Nanobody substitutions against an aldehyde-activating protein

The target is an aldehyde-activating protein from Sphingomonadales, possibly a single domain of it. Its binding site is a largely nonpolar surface made of strands, loops and a little helix.

Target sequence: MTQHLEGRCLCGAISYSVAGEPAGQLVCHCRDCQRQTGSACSTIMGVPAAALTINGEPSVFQHEGESGRSVKRFFCGDCGSPLFTEAEASPGVMWVKTGTLDNPDAFTPQVHIWCVSKQSWLETGDVPAAERNP

Starting nanobody (VHH): QVQLQESGGGLVQPGGSLRLSCAASGGTSNTYAMSWVRQAPGEGREWVSSIVLKDGSTFYADSVKGRFTIARDNVKNTLYLLMDSLKSDDTAVYYCAKYDVDWGFVFVSHWGQGTQVTVSS

The predicted pose of the binder on its target:
């Protein structure tokens, strides 16, 4: 059965849908993710970029990420909600910020990455953890 | 050991057609998708098209949609890109890429060596 997910930014100016098989589901603890989200970590789900249908026009911030590679971070310019990340290391894959999903319980993390900068109070449990990228 | 080898590139006039092939050897057990990614001189890599192995879904960049077709022969483990209505902007080295999932992390595990496509202007 084809999976179909929907989401939006806080104010609703940007909404999206995605259909198809998600590639991966992870928690990123790098400092860039902490700063960009204003949170302890970023929870992201990888999907083919062309499987993502976006309504509205996200703002984009492009920079060099923790790995030294180019990263584009998509967010709502009206309310600030971070929505997507596109990384040079995985061309054609869009990483959806799962906190913006209409059903965030669809997110099931498979790995914690960049745990070298994980905040010490946060437990990873039984989910595998890596110091940096795998 | 996985190896990817592209073929089928060449010189073609605008409006022409080419078919690229990528022969893959080795296992595919962790493979999420196979893709074509291109790079023009002095530019970064641009994703062109992907096929997801589990369900056969195909995806295309807007710049090639309607002109390019991706396909995979599961028996021969060969990826194809049929390129129609070629334009000078399509001039690039075309790479075959294997995307794996390892512990929920998606990444390009293998790149081919590339095949040159040149569209004369």
């Amino acid at each position: 059965m084809t999976q179909h997910l929907e989401g939006r930014c806080l104010c609703g100016a940007i909404s999206y849908s995605v259909a198809g098989e998600p590639a991966g589901q992870l928690v990123c603890h790098c400092r860039d993710c902490q700063r960009q989200t204003g949170s302890a970590c970023s929870t992201i789900m990888g999907v083919p970029a062309a499987a993502l249908t976006i309504n509205g026009e996200p703002s984009v911030f492009q920079h060099e990420g923790e790995s030294g590679r180019s990263v584009k971070r998509f967010f709502c310019g009206d309310c600030g909600s971070p929505l997507f990340t596109e990384a040079e290391a995985s061309p054609g894959v869009m990483w959806v910020k799962t906190g913006t999903l209409d059903n965030p319980d669809a997110f099931t993390p498979q790995v914690h990455i960049w745990c070298v900068s994980k905040q010490s109070w946060l437990e990873t449990g039984d989910v595998p953890a890596a110091e940096r990228n795998p | 050991q996985v190896q990817l080898q592209e073929s089928g590139g060449g010189l073609v006039q605008p409006g022409g057609s080419l078919r690229l092939s990528c022969a893959a050897s080795g296992g595919t057990s962790n493979t999420y998708a196979m893709s074509w990614v291109r790079q023009a001189p002095g530019e970064g890599r641009e994703w062109v098209s992907s096929i997801v192995l589990k369900d056969g879904s195909t995806f295309y960049a807007d710049s090639v949609k309607g002109r390019f077709t991706i396909a995979r022969d599961n028996v021969k483990n060969t990826l194809y890109l049929l390129m129609d209505s070629l334009k000078s902007d399509d001039t690039a080295v075309y790479y075959c890429a294997k995307y794996d999932v390892d512990w929920g992390f998606v990444f390009v595990s293998h790149w081919g060596q590339g095949t040159q496509v040149t569209v004369s202007s």

Numbering is sequential along each chain and follows no antibody scheme. All structures and outcomes here are computed predictions, untested by experiment. Each design is made from the parent, the best design so far, and compared with it.

The first design is F107E, in binder CDR3, where the phenylalanine has no steady contact with the target. For this variant, the predicted strength of binding stays about the same. E107 forms a salt bridge with target R69 and rests against target A89, and the pose shifts. Binder V37 and V106 gain target P91 and L26 respectively, while binder W103 loses target P128 and binder F105 loses target L26 and I113. Gains and losses may cancel, and the substitution is not kept.

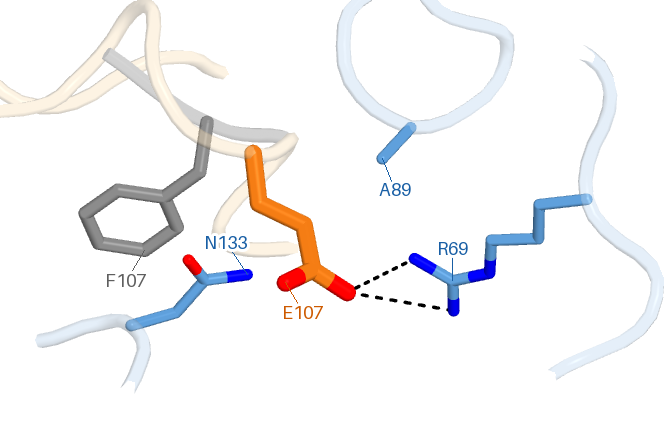
F107E beside target R69, A89 and N133, with the old side chain in gray, the new one in orange and target residues in blue. These views use one predicted model apiece and draw its polar contacts as dashes; only those that persist from model to model count as bonds in the text.

V101L+V108L enlarges two CDR3 valines. V101 only grazes target A23, and V108 does the same to target A89 and P91. With both leucines in place, the binder is predicted to hold the target more loosely. No reliable pose emerges, so there are no new contacts to read. Leucine may fit the loop poorly, but the effects of the two substitutions cannot be separated. Both valines stay.

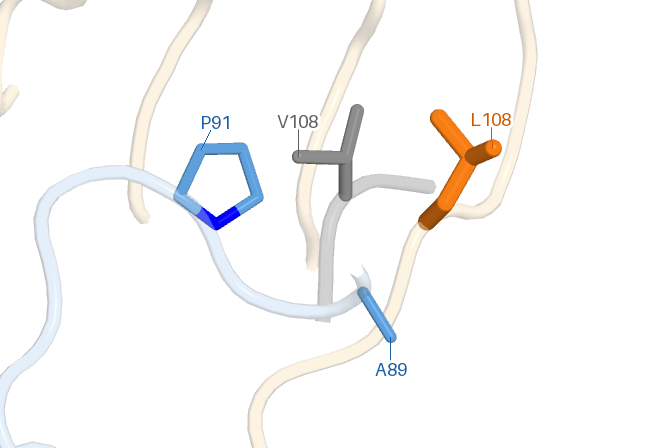
V108L near target A89 and P91.

G104W puts the largest side chain on a CDR3 glycine whose backbone hydrogen-bonds to the backbone of target Q25. This variant's computed binding is weaker than the parent's, and its placement is uncertain. Such a close approach to a target strand probably leaves little room for an indole. The glycine is retained.

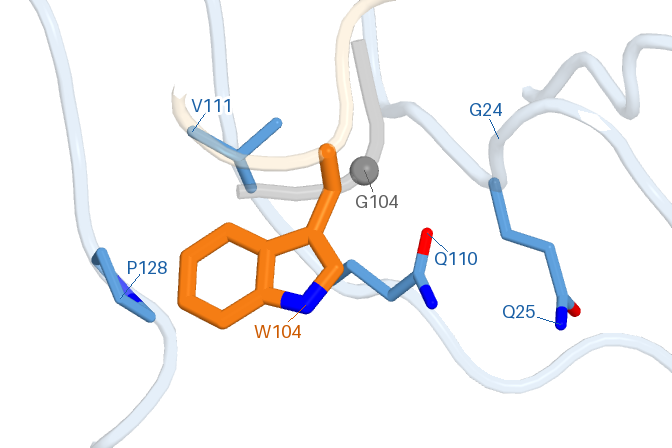
G104W among target G24, Q25, Q110, V111 and P128.

F59A removes a CDR2 ring that lies against target P48, A50 and A51. Relative to the parent, F59A is expected to bind worse, and it is dropped. The binder has no dependable pose, but a methyl group plausibly cannot cover this nonpolar patch as the ring does.

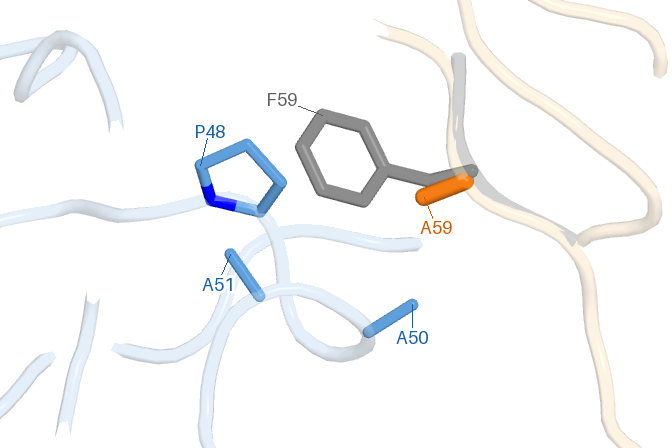
F59A laid onto the parent's pose, with target P48, A50 and A51.

F59E+G104D places acids at the same two binder positions, replacing the ring on target P48, A50 and A51 and the glycine next to target Q25. The prediction flags a possible affinity loss, with no trustworthy pose. Burying a carboxylate on a nonpolar patch should be costly, and aspartate may crowd the target strand, though either or both could be responsible. The parent is unchanged.

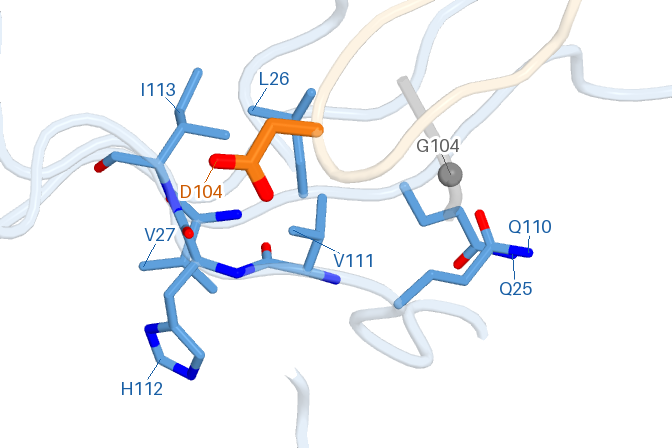
G104D laid onto the parent's pose, with target Q25, L26, V27 and Q110 to I113.

V108G strips away the CDR3 side chain that brushes target A89 and P91. Predicted affinity is compromised, and the binder cannot be placed with confidence. Such light contacts hardly explain the loss. The branched valine may help hold the loop in shape, which would also fit the earlier leucine pair. V108 stays.

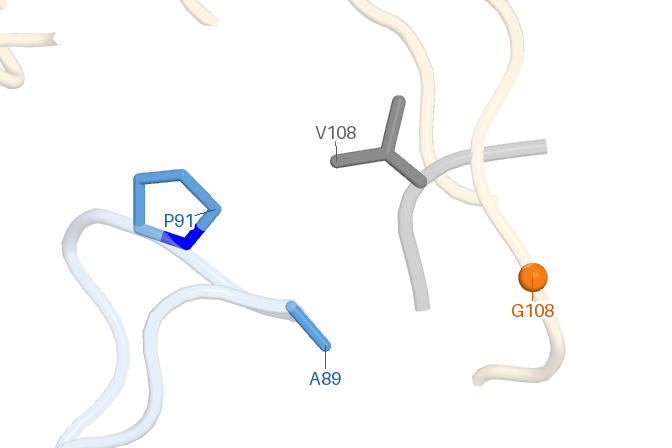
V108G laid onto the parent's pose, with target A89 and P91.

V101G makes the same exchange at the CDR3 valine that skims target A23. For this variant, the computed strength of binding shrinks, and the pose is again unsettled. The valine offers the target very little, so it too may matter mainly for loop shape, which a flexible glycine would loosen. The substitution is discarded.

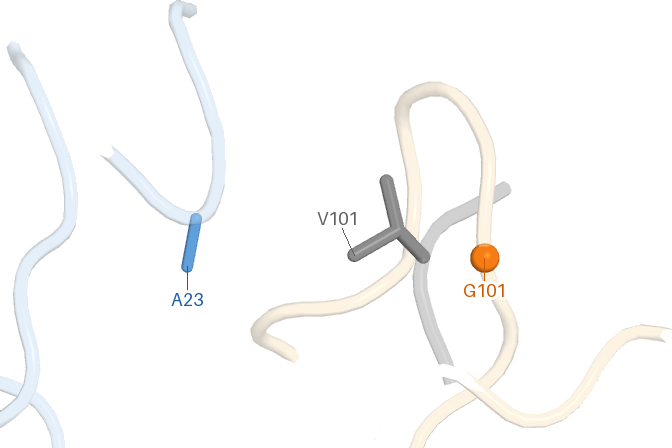
V101G near target A23.

Y99Q replaces a CDR3 tyrosine that sits against target S90, P91 and V93 and hydrogen-bonds to the P91 backbone. Once glutamine is in place, the binder is predicted to bind about as before. Q99 keeps both the hydrogen bond and the packing with target P91. Binder V37 and V108 also settle on that proline, and the binder V106 backbone bonds to target S90. Meanwhile binder Y32 loses its bond to target E21 and its contact with target P22, and binder F59 loses target A51. The preserved bond and the neighbors' adjustments may make up for the missing ring. The parent keeps Y99.

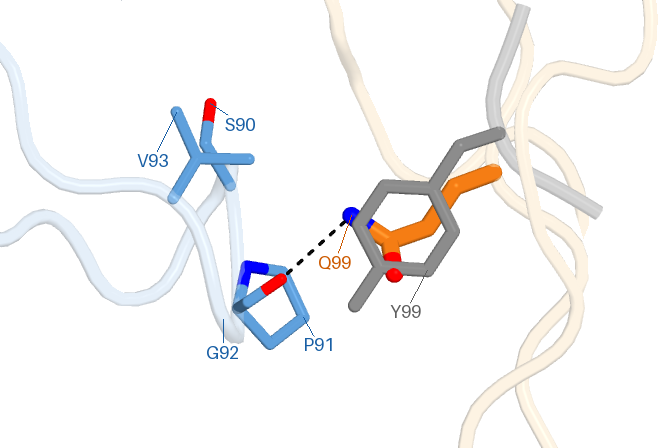
Y99Q against target S90, P91, G92 and V93.

F59W enlarges the CDR2 ring that covers target P48, A50 and A51. Here the modelled binding is stronger than the parent's. W59 touches the same residues, and its broader indole probably covers them more fully. Elsewhere, binder D102 meets target P134 and binder W111 meets target P91. Binder Y32 gives up its bond to target E21 and its contact with target P22, and binder K54 stops packing against E21. This design becomes the parent.

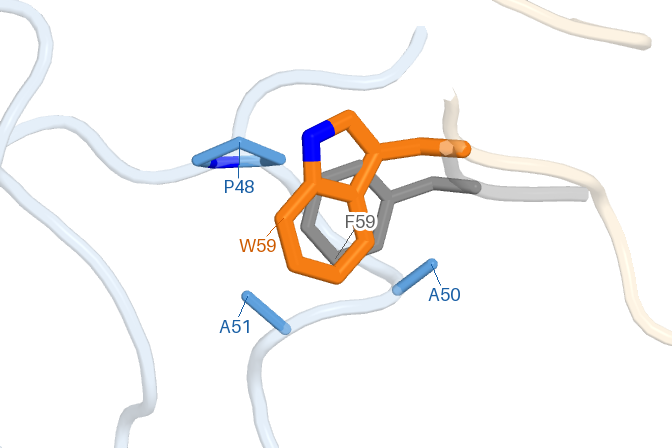
F59W against target P48, A50 and A51.

W59K+V108F exchanges that indole on target P48, A50 and A51 for lysine and enlarges binder V108, which now shares a backbone hydrogen bond with target A89. Relative to the parent, the pair is predicted to bind far worse, and no convincing pose is found. A charge probably suits the nonpolar patch poorly, and phenylalanine may distort CDR3, but their shares of the loss are unknown. Neither is carried forward.

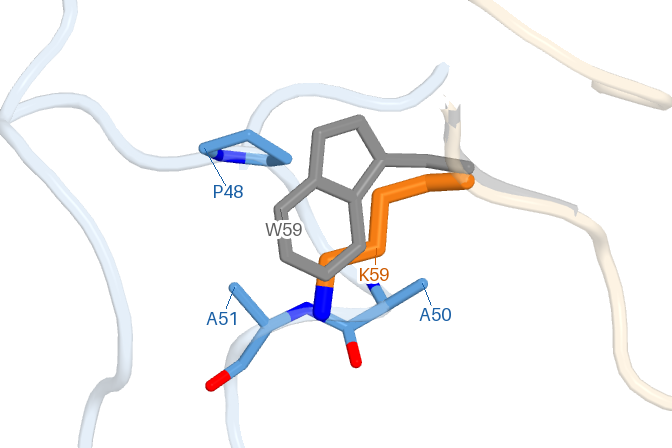
W59K laid onto the parent's pose, with target P48, A50 and A51.

D102I swaps a CDR3 aspartate lying against target P134 for a branched hydrocarbon. The prediction flags a possible affinity gain. I102 only just reaches P134, and binder W111 loses target P91, so the contacts do not account for the result. Removing a charge beside a nonpolar residue may lower the cost of shedding water, or the branched side chain may steady the loop. I102 joins W59 in the parent.

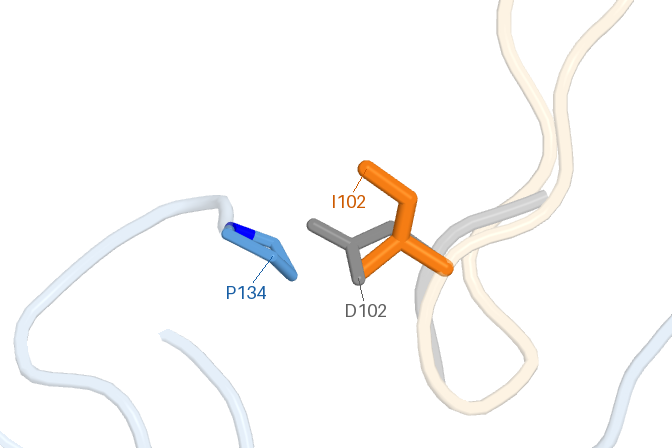
D102I beside target P134.

Y32W+F105Y changes two binder aromatics. Y32, in CDR1, now contacts only target A23, while F105, in CDR3, nestles among target L26, I113, N133 and P134. Predicted affinity is improved. W32 keeps A23 and extends to target P48 and V93, and Y105 keeps the phenylalanine's contacts and adds a hydrogen bond to target N133. Wider nonpolar coverage and the added polar bond could both help, but neither substitution is tested alone. Both pass into the parent.

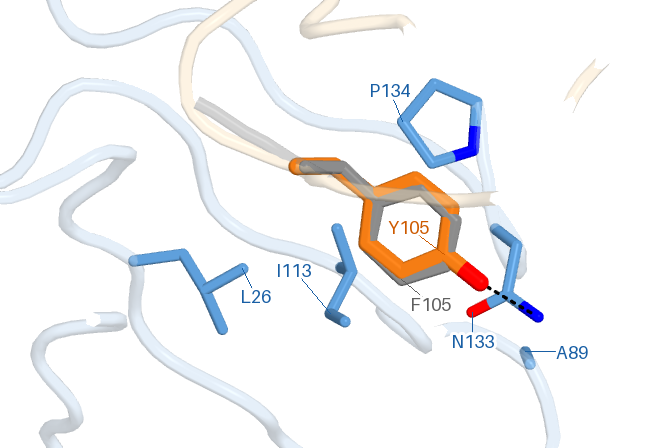
F105Y among target L26, A89, I113, N133 and P134.

F107L trims the CDR3 phenylalanine, which in this parent makes glancing contact with target A89 and S90. For this variant, the expected strength of binding falls. L107 touches the same residues just as lightly, leaving the loss unexplained by target contacts. Glutamate was tolerated here in the starting design, albeit in a shifted pose, so a strict need for a ring cannot be inferred. F107 stays.

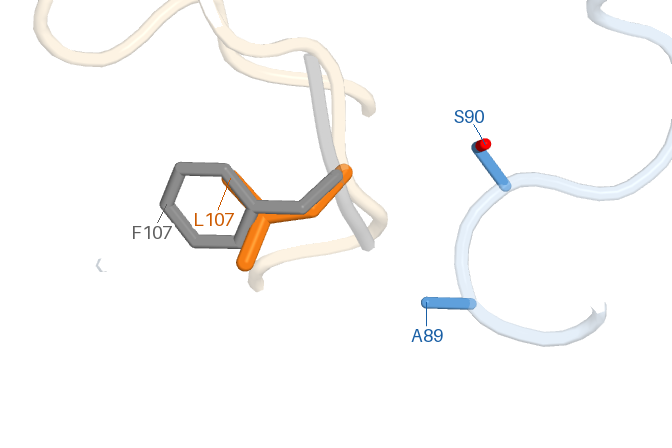
F107L near target A89 and S90.

W59N sets a small amide in place of the CDR2 indole spanning target P48, A50 and A51. With asparagine there, the binder is predicted to hold the target far more loosely. N59 touches target A50 and hydrogen-bonds to its backbone, but leaves P48 and A51 uncovered, and binder W47 loses A50 as well. The new bond apparently cannot repay the lost nonpolar packing, in line with the alanine result. W59 is retained.

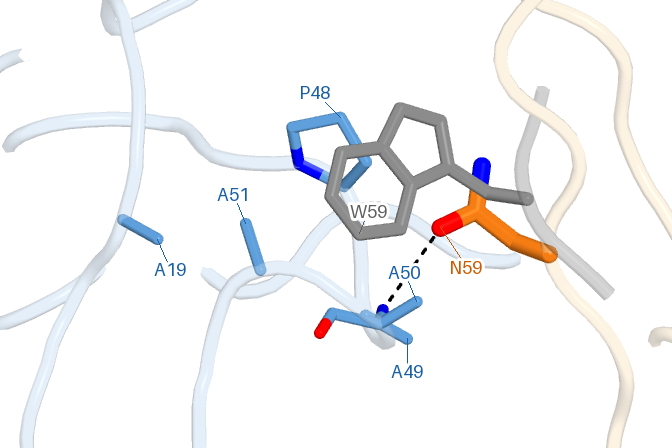
W59N with target A19, P48, A49, A50 and A51.

G104T adds a small branched side chain to the CDR3 glycine, now in faint contact with target G24, Q25, L26, W95 and Q110. Its computed binding is far weaker than the parent's, and the pose is unresolved. Tryptophan also lost ground here, as did the pair containing aspartate. This suggests that the position has little room for a side chain, or needs a backbone conformation that glycine adopts most easily. G104 stays.

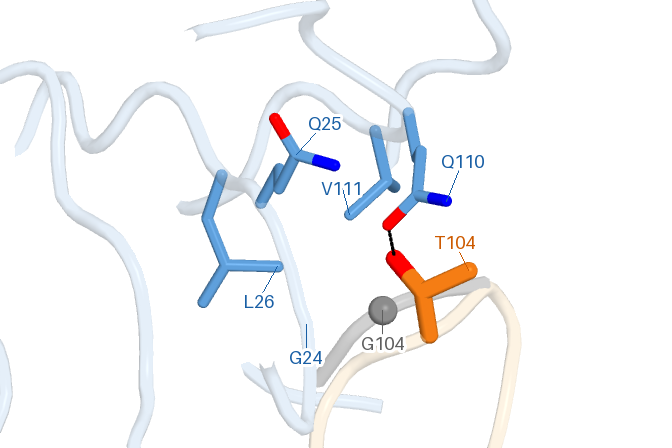
G104T among target G24, Q25, L26, Q110 and V111.

The best design overall is Y32W+F59W+D102I+F105Y. It is predicted to bind far better than the starting nanobody, with moderate confidence in the modelled interface.

Final sequence: QVQLQESGGGLVQPGGSLRLSCAASGGTSNTWAMSWVRQAPGEGREWVSSIVLKDGSTWYADSVKGRFTIARDNVKNTLYLLMDSLKSDDTAVYYCAKYDVIWGYVFVSHWGQGTQVTVSS

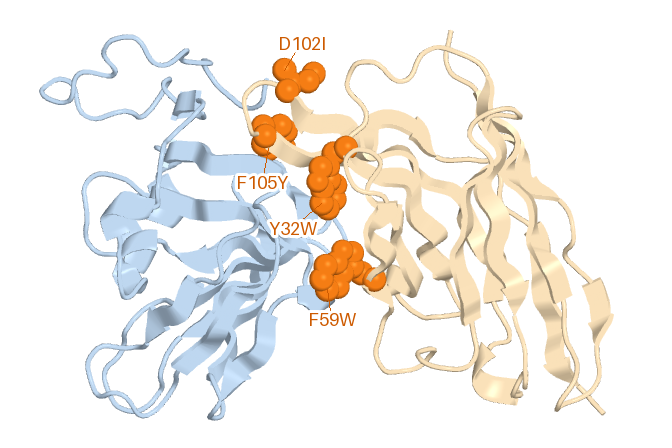
The whole final complex, with the target in pale blue, the binder in pale orange and the side chains that differ from the start as orange spheres.

For this target, the predictions favor broad aromatic side chains laid over small nonpolar residues. Binder position 59 is the clearest case: on target P48, A50 and A51, tryptophan outranks phenylalanine, while alanine and asparagine weaken predicted binding. Binder W32 and Y105 are favored as a pair, the first spanning target A23, P48 and V93, the second packing among target L26, I113 and P134 while bonding to N133.

The rest of the interface includes binder W47 on target A50, P91 and G92, binder W103 on target V111 and P128, and binder V106 on target A23 and W95, none of which is varied here. At binder position 99, either tyrosine or glutamine supplies the hydrogen bond to the target P91 backbone.

Within CDR3, the predictions favor glycine at 104, isoleucine over aspartate at 102, phenylalanine over leucine at 107, and valines at 101 and 108, the latter bonding backbone to backbone with target A89. They argue against small, polar or probably charged residues at binder position 59, against adding a side chain at 104, and against treating loop residues as expendable merely because they make little contact with the target.